The target is a carrier domain-containing protein from Candidatus Marinimicrobia.

Target sequence: MNVLEFIQNMLNDIFPEGEYDGSATFQDLIDGDIDELTLTHFLYAIELEYKVNLPETLTDNPDMVLNDFAKEVEKLSPSDDPMFRYNLLKTVSDEIAACYFDEDFTEE

Starting antibody Fv, with heavy-chain (HC) and light-chain (LC) residues numbered sequentially along each chain: VH: EVQLVESGGGLVQPKGSLKLSCATSGFFFMMRAMHWVRQAPGKDLEWVARISDDFFGYATYYAASVKDRITISRDDSQSMLYLEMNSLRSEDTAMYYCVREHLKKGRRFLDFWGQGTTLTVSS VL: EIQMTQTTSSLSASLGDRVTISCRASQDISNYLNWYQQQPDGAVKLLIYYASNLHSGVPSRFSGSGSGTDYSLTITNLEQEDIATYFCQQSRRIPWTFGGGTKLEIK

The two are predicted to dock like this:
Amino acid sequence: MNVLEFIQNMLNDIFPEGEYDGSATFQDLIDGDIDELTLTHFLYAIELEYKVNLPETLTDNPDMVLNDFAKEVEKLSPSDDPMFRYNLLKTVSDEIAACYFDEDFTEE
Amino acid sequence: EVQLVESGGGLVQPKGSLKLSCATSGFFFMMRAMHWVRQAPGKDLEWVARISDDFFGYATYYAASVKDRITISRDDSQSMLYLEMNSLRSEDTAMYYCVREHLKKGRRFLDFWGQGTTLTVSS
Amino acid sequence: EIQMTQTTSSLSASLGDRVTISCRASQDISNYLNWYQQQPDGAVKLLIYYASNLHSGVPSRFSGSGSGTDYSLTITNLEQEDIATYFCQQSRRIPWTFGGGTKLEIK
Repeated sequence: MNVLEFIQNMLNDIFPEGEYDGSATFQDLIDGDIDELTLTHFLYAIELEYKVNLPETLTDNPDMVLNDFAKEVEKLSPSDDPMFRYNLLKTVSDEIAACYFDEDFTEE
Repeated sequence: EVQLVESGGGLVQPKGSLKLSCATSGFFFMMRAMHWVRQAPGKDLEWVARISDDFFGYATYYAASVKDRITISRDDSQSMLYLEMNSLRSEDTAMYYCVREHLKKGRRFLDFWGQGTTLTVSS
Repeated sequence: EIQMTQTTSSLSASLGDRVTISCRASQDISNYLNWYQQQPDGAVKLLIYYASNLHSGVPSRFSGSGSGTDYSLTITNLEQEDIATYFCQQSRRIPWTFGGGTKLEIK
């Protein structure tokens, strides 16, 4: 499965109503039903699958087209240290993280 | 095609131990929180345990009735969910369902259920 | 913990009928209420999430309504395949809890 196919399959699994294809941009995803935390979750999955660190030049570009993004991911060298691939978690705002991590999960 | 296939159920003695497994396929397991839900014969569905994915820190949550006797765990490389149960009691007799969570805009729901595996603790 | 009550444990209706199944929470759950269908063989599937949202692939004859503590599942134009037990479930607070179920039988 090439990188673009992986990306499209993941989008269809998580956002089946969206029907995104390779011509979509990151802005198109955000204009849809995808918020900052969900987009970060998506990018995190790509780092895990391909064992790469995504540079900010790829992730902080709202005009980035998914097909072009996939090609840039294919050029990246895999890393042997997966812990540092998760630096994207540092970009999630505390307010958004609080909405998703433990809002519904409290001990009585 | 999404599949959740539970296994490892059976007949066990009181105070015994058992490990249930759930083999998953057809979706991105690493992006989903997972649950175990059980149903004793003729009784209500009872939520048992939850484990988040890696992105949310593999956080675990347990029903009070099973806390300290049960461990939920997952292996993302194998797409497997587990439930290790110790000190089994007759009230643990139930059908155990492996269940997938969907998180959509802050709302969580159980969008896919396995067929279940039966655990019977002899009296 | 939040108790979920379905006071009707079984319900008989005819093909083509409209039925409504009620569910009451012991405290406000702010629409964090899901509905599930359990077939006689034990298979479970999601019908409705967040009180009123129809899950993908579920026929439009199913609908959910309510708010606060009082919720309902409505099934119109009943079909033979609708023979099942219907459970509500709150997702507002751990432990997530289910109603006792309403078994639907068709005459």

All structures and all gains, losses and neutral effects described here are computed, not measured.

The first mutant combines HC Phe28→Tyr, HC Phe55→Met, HC Arg108→Phe and LC Ser91→Lys. In the starting design, HC Phe28 rests on target Phe6, Asn9, Met10 and Asp13, and HC Phe55 on target Leu37, Thr40, His41, Tyr44 and Leu89. HC Arg108 forms a salt bridge with target Asp104, which LC Ser91 only grazes. Predicted affinity falls sharply. No reliable complex emerges, so the loss cannot be traced to any one mutation.

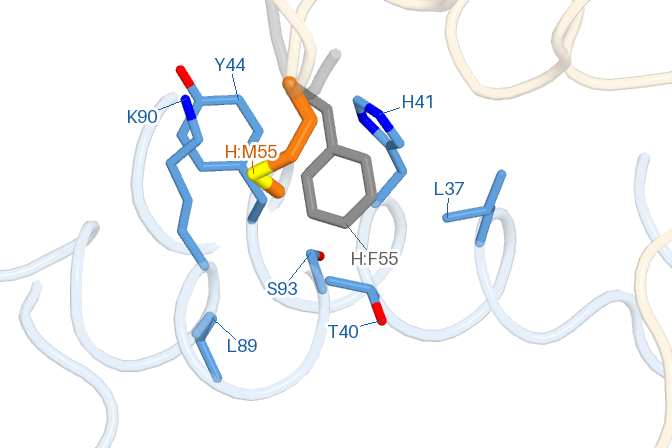
HC Phe55→Met near target Leu37, His41 and Tyr44, with the old side chain gray, the new one orange and target residues blue. These views use one predicted model apiece and draw its polar contacts as dashes; the text counts only contacts that most of the models share.

The next mutant carries HC Phe27→Trp, Phe28→Ile, Phe56→Ile and Lys105→Arg. Beside HC Phe28, HC Phe27 brushes target Asp13. HC Phe56 contacts target Leu37, Tyr100 and Phe101, and HC Lys105 pairs with target Asp33. Predicted binding is much weaker. The binding mode is uncertain, although replacing contacting aromatic rings with isoleucine may sacrifice packing surface.

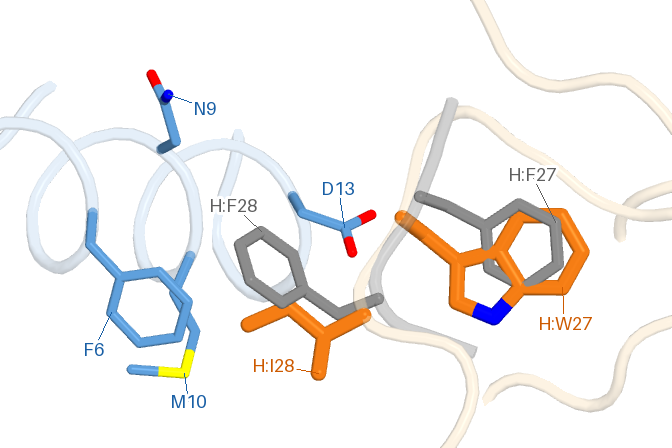
HC Phe28→Ile and Phe27→Trp, overlaid on the baseline pose near target Phe6, Asn9, Met10 and Asp13.

HC Met31→Leu, Asp53→Gln and Lys104→Tyr are tested together. HC Met31 lies against target Met10, His41 and Ala45, HC Asp53 hydrogen-bonds to target His41, and HC Lys104 has no stable partner. The combination is predicted to diminish binding greatly. The antibody cannot be placed with confidence, leaving no contacts to explain the result.

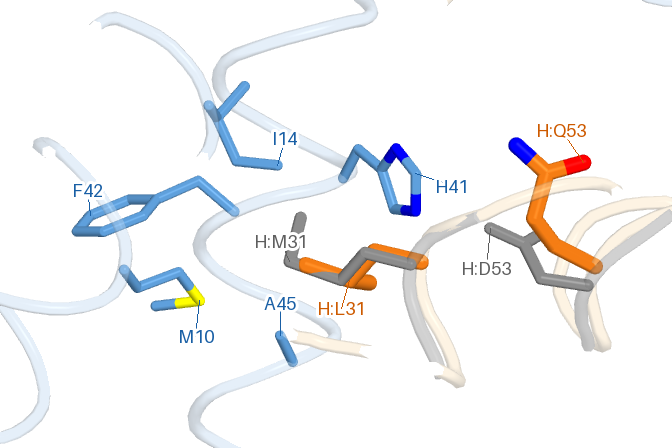
HC Met31→Leu and Asp53→Gln, overlaid on the baseline pose near target Met10, His41 and Ala45.

Another mutant joins HC Ser52→Ala, Leu103→Tyr and Lys104→Tyr. Of the original residues, only HC Leu103 has a steady contact, with target Tyr100. Predicted affinity rises substantially, and this mutant becomes the baseline. HC Tyr103 packs against target Asp35 and Leu37 and hydrogen-bonds to Asp35, while HC Tyr104 lies on target Phe15 and Asp33. HC Ala52 makes no lasting contact. Tyrosine offers both a broad ring and a hydrogen-bond donor, which plausibly suits this mixed acidic and hydrophobic surface, though the individual contributions are unresolved. The gain comes despite lost salt bridges to target Asp33 and Glu107.

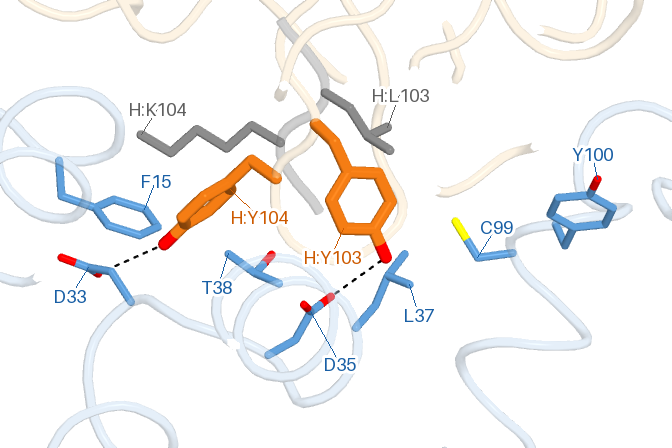
HC Leu103→Tyr and Lys104→Tyr with target Phe15, Asp33, Asp35, Leu37 and Tyr100.

On this baseline, HC Phe27→His, HC Phe28→Arg, HC Tyr103→Met and LC Arg92→Asn are combined. HC Phe27 and LC Arg92 only skim target Asp13 and Glu103, respectively, whereas HC Phe28 and Tyr103 hold the contacts already described. The mutant is expected to be a far weaker binder. Its pose is unresolved, but methionine cannot reproduce the tyrosine hydroxyl, and arginine brings charge to a partly hydrophobic site.

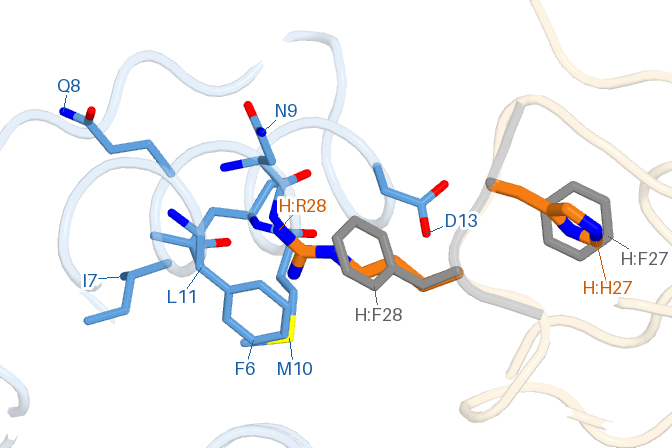
HC Phe28→Arg and Phe27→His, overlaid on the baseline pose near target Phe6, Asn9, Met10 and Asp13.

HC Met31→Leu is next examined alone, at a position now touching target Met10, His41, Phe42 and Ala45. Predicted binding is stronger, and the mutation is carried forward. The pose shifts: HC Leu31 contacts target Met10, Ile14 and Ala45, and HC His102 gains a hydrogen bond to target Glu17. Branched, less flexible leucine may fit this hydrophobic patch better. Since HC Leu31 and Tyr104 both appear in improved designs, HC Asp53→Gln becomes the likeliest cause of the earlier triple mutant's loss, although the backgrounds differ.

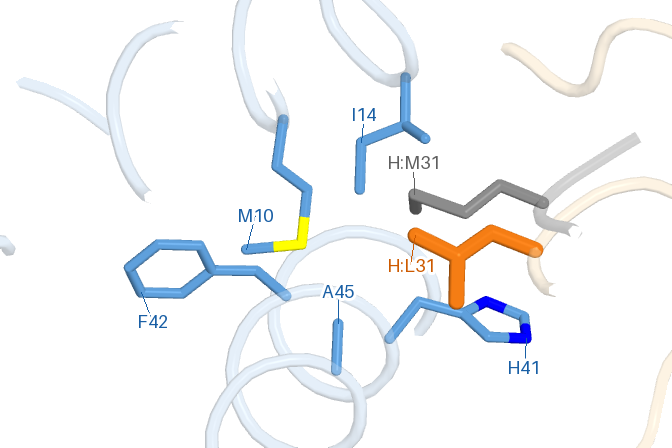
HC Met31→Leu among target Met10, Ile14, His41, Phe42 and Ala45.

The following mutant contains HC Phe28→Ile, Phe56→Tyr and Tyr103→Arg. HC Phe28 still covers target Phe6, Asn9, Met10 and Asp13, HC Phe56 touches target Leu37 and His41, and HC Tyr103 engages target Asp35 and Leu37. Predicted affinity drops steeply. No dependable pose is found, and any charge attraction between arginine and target Asp35 appears insufficient to offset the combined changes.

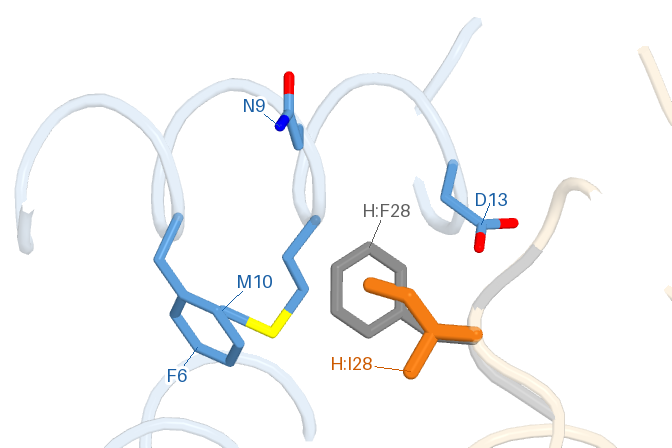
HC Phe28→Ile, overlaid on the baseline pose near target Phe6, Asn9, Met10 and Asp13.

HC Phe28→Asn alone replaces the ring that lies along the target helix from Phe6 to Asp13, at a position whose backbone also hydrogen-bonds to Asp13. This is predicted to diminish binding severely. HC Asn28 makes a hydrogen bond to target Asp13 but none of the former packing. The pose moves, and HC Asp53 loses its bond to target His41. The ring therefore seems to act as an anchor that a small polar group cannot replace.

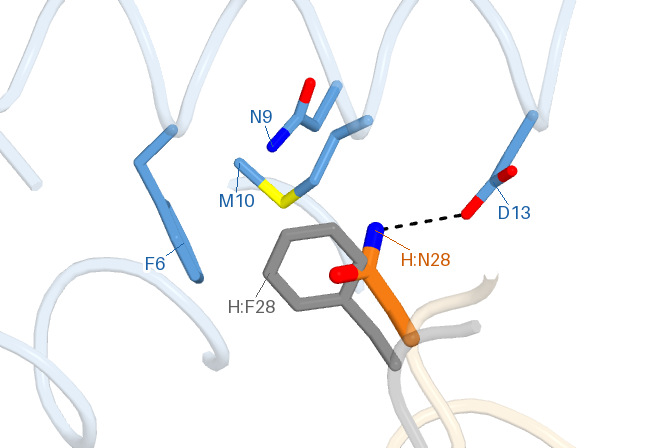
HC Phe28→Asn beside target Phe6, Asn9, Met10 and Asp13.

HC Leu31→Glu is combined with LC Tyr32→Gln and LC Arg93→Lys. HC Leu31 sits against target Met10, Ile14 and Ala45, LC Tyr32 has no consistent contact, and LC Arg93 lightly touches target Glu103. Predicted binding is far weaker. The complex is not modelled reliably, but burying a carboxylate among nonpolar side chains is a plausible cost.

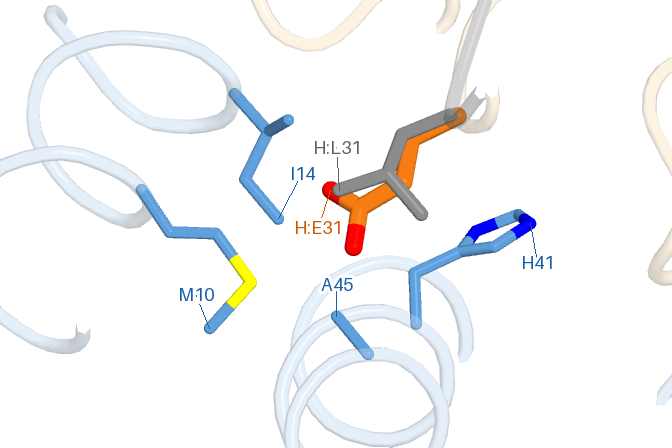
HC Leu31→Glu, overlaid on the baseline pose near target Met10, Ile14, His41 and Ala45.

A further mutant carries HC Phe28→Leu, Asp53→Tyr, Phe55→Leu and Arg108→Pro. Besides HC Phe28 on its helix, these involve the HC Asp53 bond to target His41, HC Phe55 packing on target Thr40, His41, Tyr44 and Leu89, and glancing HC Arg108 contacts with target Leu37 and Ile96. A much weaker binder is expected. With no trustworthy pose, lost rings, a lost hydrogen bond and a loop constrained by proline all remain possible causes.

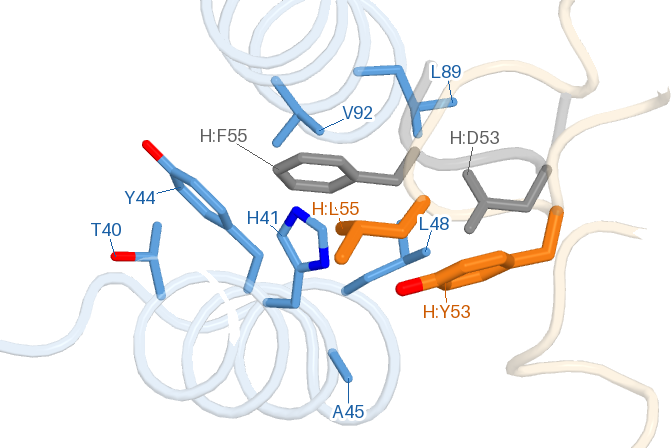
HC Phe55→Leu and Asp53→Tyr near target Thr40, His41, Tyr44 and Leu89.

HC Met30→Ser shortens a side chain that contacts target Leu48. Predicted affinity is essentially unchanged, and the baseline is kept. HC Ser30 has no steady partner, while LC Trp96 gains contact with target Phe105. The methionine contact probably contributes little, or its loss is compensated.

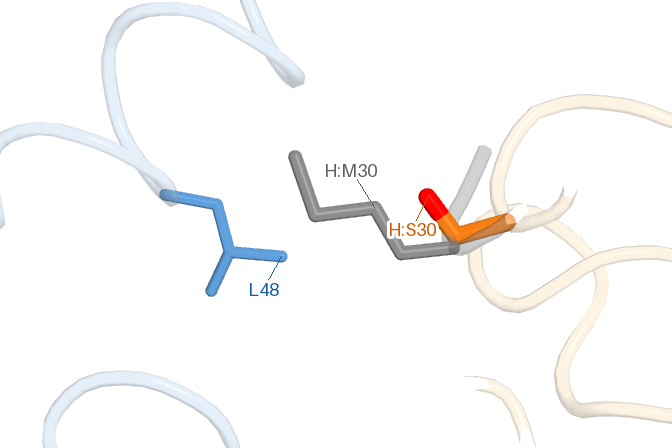
HC Met30→Ser near target Leu48.

HC Tyr103→Asp alters the residue that hydrogen-bonds to target Asp35 and packs against Asp35 and Leu37. Predicted affinity falls a long way. HC Asp103 makes no stable contact, and HC His102 loses target Pro16 and Glu17. Aspartate lacks the ring and is probably repelled by target Asp35. This single mutation supports a major role for HC Tyr103.

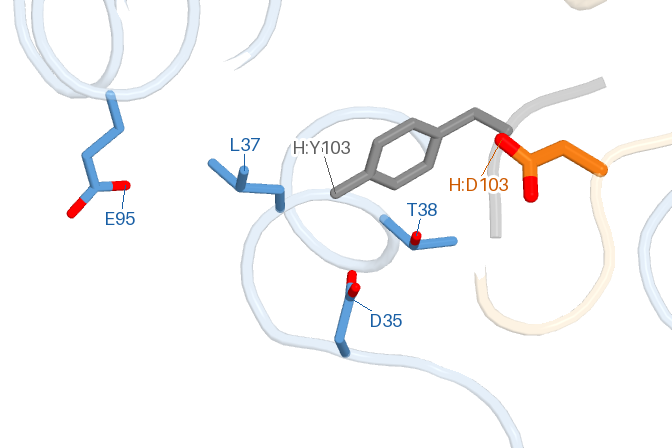
HC Tyr103→Asp near target Asp35, Leu37 and Thr38.

HC Phe55→Trp enlarges the ring resting on target Thr40, His41, Tyr44 and Leu89. The mutation is predicted to diminish binding markedly. HC Trp55 keeps those contacts and adds hydrogen bonds involving target Lys90 and Ser93, but HC Asp53 loses target His41 and HC Leu31 loses target Ala45. The larger ring may displace its neighbors, so that local gains cost more elsewhere.

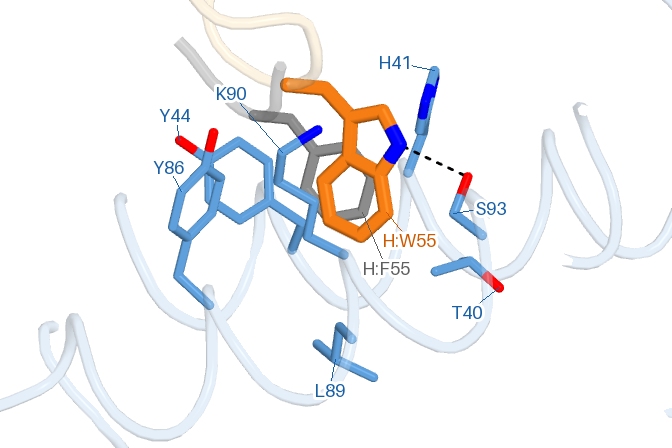
HC Phe55→Trp with target Thr40, His41, Tyr44, Leu89, Lys90 and Ser93.

HC Asp53→Trp, HC Tyr104→Arg, HC Lys105→Arg and LC Ile94→Tyr are introduced together. HC Asp53 bonds to target His41, HC Tyr104 now touches target Glu17, HC Lys105 forms a salt bridge with target Asp33, and LC Ile94 grazes target Tyr100. Predicted binding is considerably weaker. No convincing pose results, although the loss fits the pattern of the other mutants that replace HC Asp53.

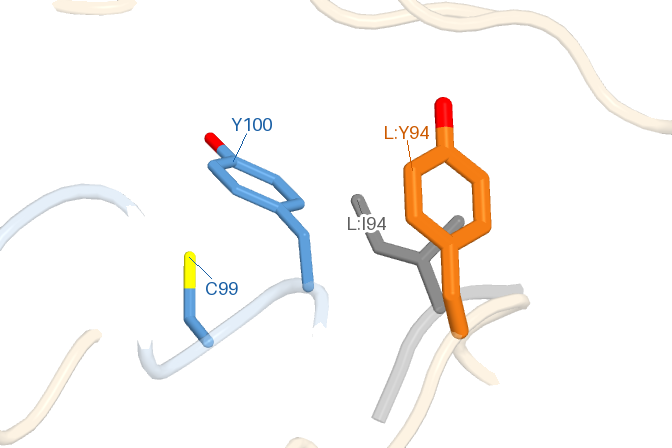
LC Ile94→Tyr, overlaid on the baseline pose near target Cys99 and Tyr100.

The next set is HC Met30→Ile, HC Arg50→Ile, HC Phe109→Trp and LC Ile94→Met. HC Met30 contacts target Leu48, HC Arg50 and LC Ile94 only just reach target Tyr100, and HC Phe109 has no steady target contact. The set is predicted to boost binding and becomes the baseline. In a shifted pose, HC Ile50 and LC Met94 both pack against target Phe101, and HC Ile30 meets target Ala45. HC Trp109 remains without a stable partner. A more hydrophobic surface around target Phe101 may explain the gain, but no mutation is isolated.

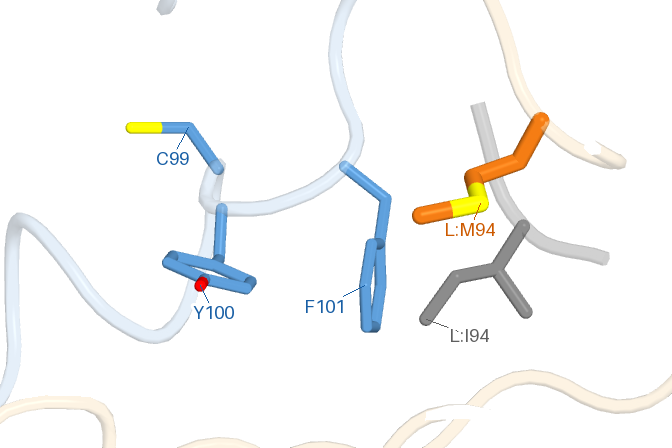
LC Ile94→Met beside target Cys99, Tyr100 and Phe101.

HC Arg32→Lys changes a residue that forms a salt bridge with target Asp13. Predicted affinity falls heavily. Lysine keeps the salt bridge, but HC Phe28 loses both its packing and its backbone hydrogen bond to Asp13. The arginine's guanidinium group may hold this region in a geometry that charge alone does not preserve.

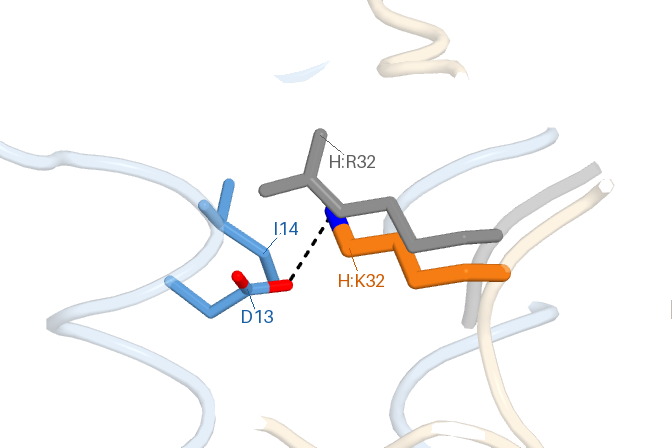
HC Arg32→Lys with target Asp13 and Ile14.

HC Phe28→Leu and Phe56→Tyr are combined with LC Tyr32→Arg. HC Phe28 occupies its usual helix site, HC Phe56 now contacts target Leu37, Ile96, Tyr100 and Phe105, and LC Tyr32 packs on target Thr106 and hydrogen-bonds to its backbone. The mutant is expected to be a much weaker binder. HC Leu28 retains only target Phe6, HC Tyr56 loses target Leu37 and Phe105, and LC Arg32 keeps the hydrogen bond without the packing. Reduced packing at all of these sites probably contributes.

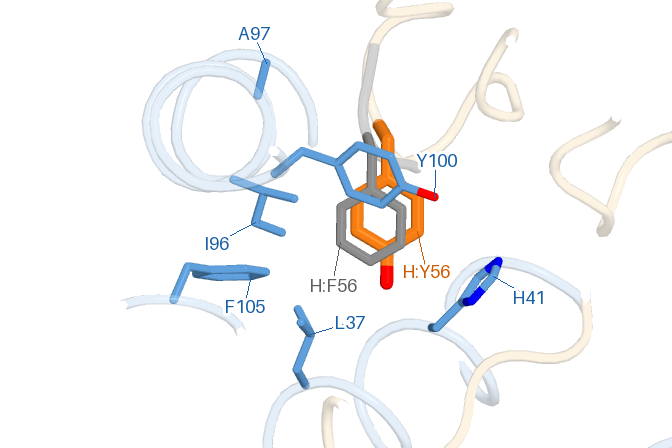
HC Phe56→Tyr near target Leu37, Ile96, Tyr100 and Phe105.

HC Ala59→Leu enlarges a residue touching target Phe101. Predicted binding is about the same, and the mutation is not adopted. HC Leu59 still contacts Phe101, while salt bridges to target Arg85 and Glu108 disappear elsewhere. The extra bulk seems tolerated but brings no net benefit.

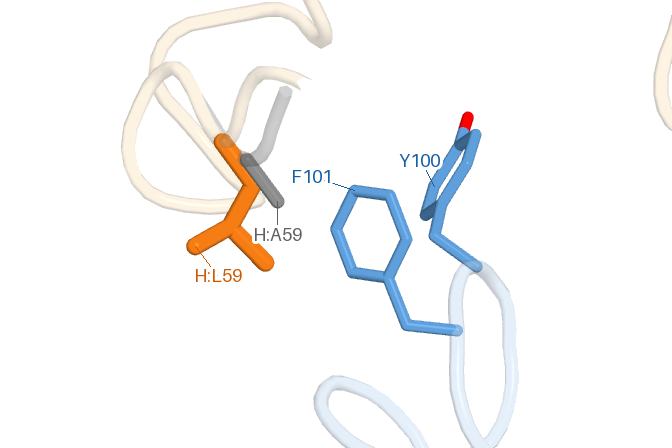
HC Ala59→Leu beside target Tyr100 and Phe101.

The best design carries HC Met30→Ile, Met31→Leu, Arg50→Ile, Ser52→Ala, Leu103→Tyr, Lys104→Tyr and Phe109→Trp, plus LC Ile94→Met. Its interface is confidently modelled, and its predicted binding is much stronger than that of the starting design.

Final sequence: VH: EVQLVESGGGLVQPKGSLKLSCATSGFFFILRAMHWVRQAPGKDLEWVAIIADDFFGYATYYAASVKDRITISRDDSQSMLYLEMNSLRSEDTAMYYCVREHYYKGRRWLDFWGQGTTLTVSS VL: EIQMTQTTSSLSASLGDRVTISCRASQDISNYLNWYQQQPDGAVKLLIYYASNLHSGVPSRFSGSGSGTDYSLTITNLEQEDIATYFCQQSRRMPWTFGGGTKLEIK

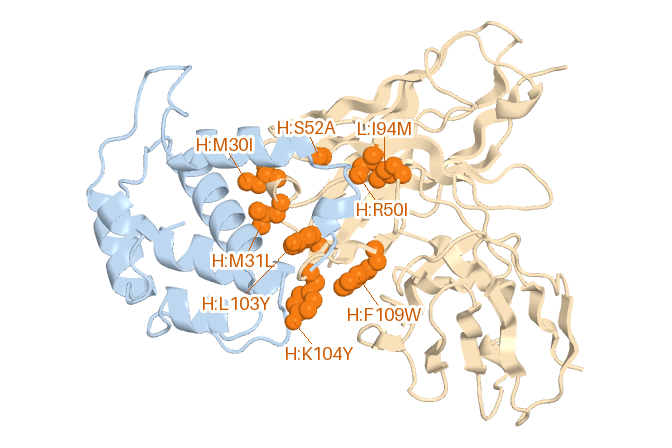
The final complex, with the target pale blue, the antibody pale orange and the mutated side chains as orange spheres.

Against this target, the predictions favor well-fitted hydrophobic packing supported by specific polar contacts. On the target helix spanning Phe6 to Ile14, they favor phenylalanine at HC 28, leucine at HC 31 and arginine at HC 32 opposite target Asp13. Around target His41 and Tyr44, they favor phenylalanine at HC 55 and, on evidence from combined mutations only, aspartate at HC 53. Target Asp35 and Leu37 are best matched by HC Tyr103. Less directly supported are HC Tyr104 against target Phe15 and Asp33, HC Phe56 against target Ile96 and Tyr100, and aliphatic side chains at HC 50 and LC 94 around target Phe101. HC 30 and 59 appear more permissive. The predictions disfavor removing the anchoring rings, placing acidic residues near target Asp35 or probably Met10, and assuming that a similar charge or a larger ring will serve, as HC Lys32 and Trp55 illustrate.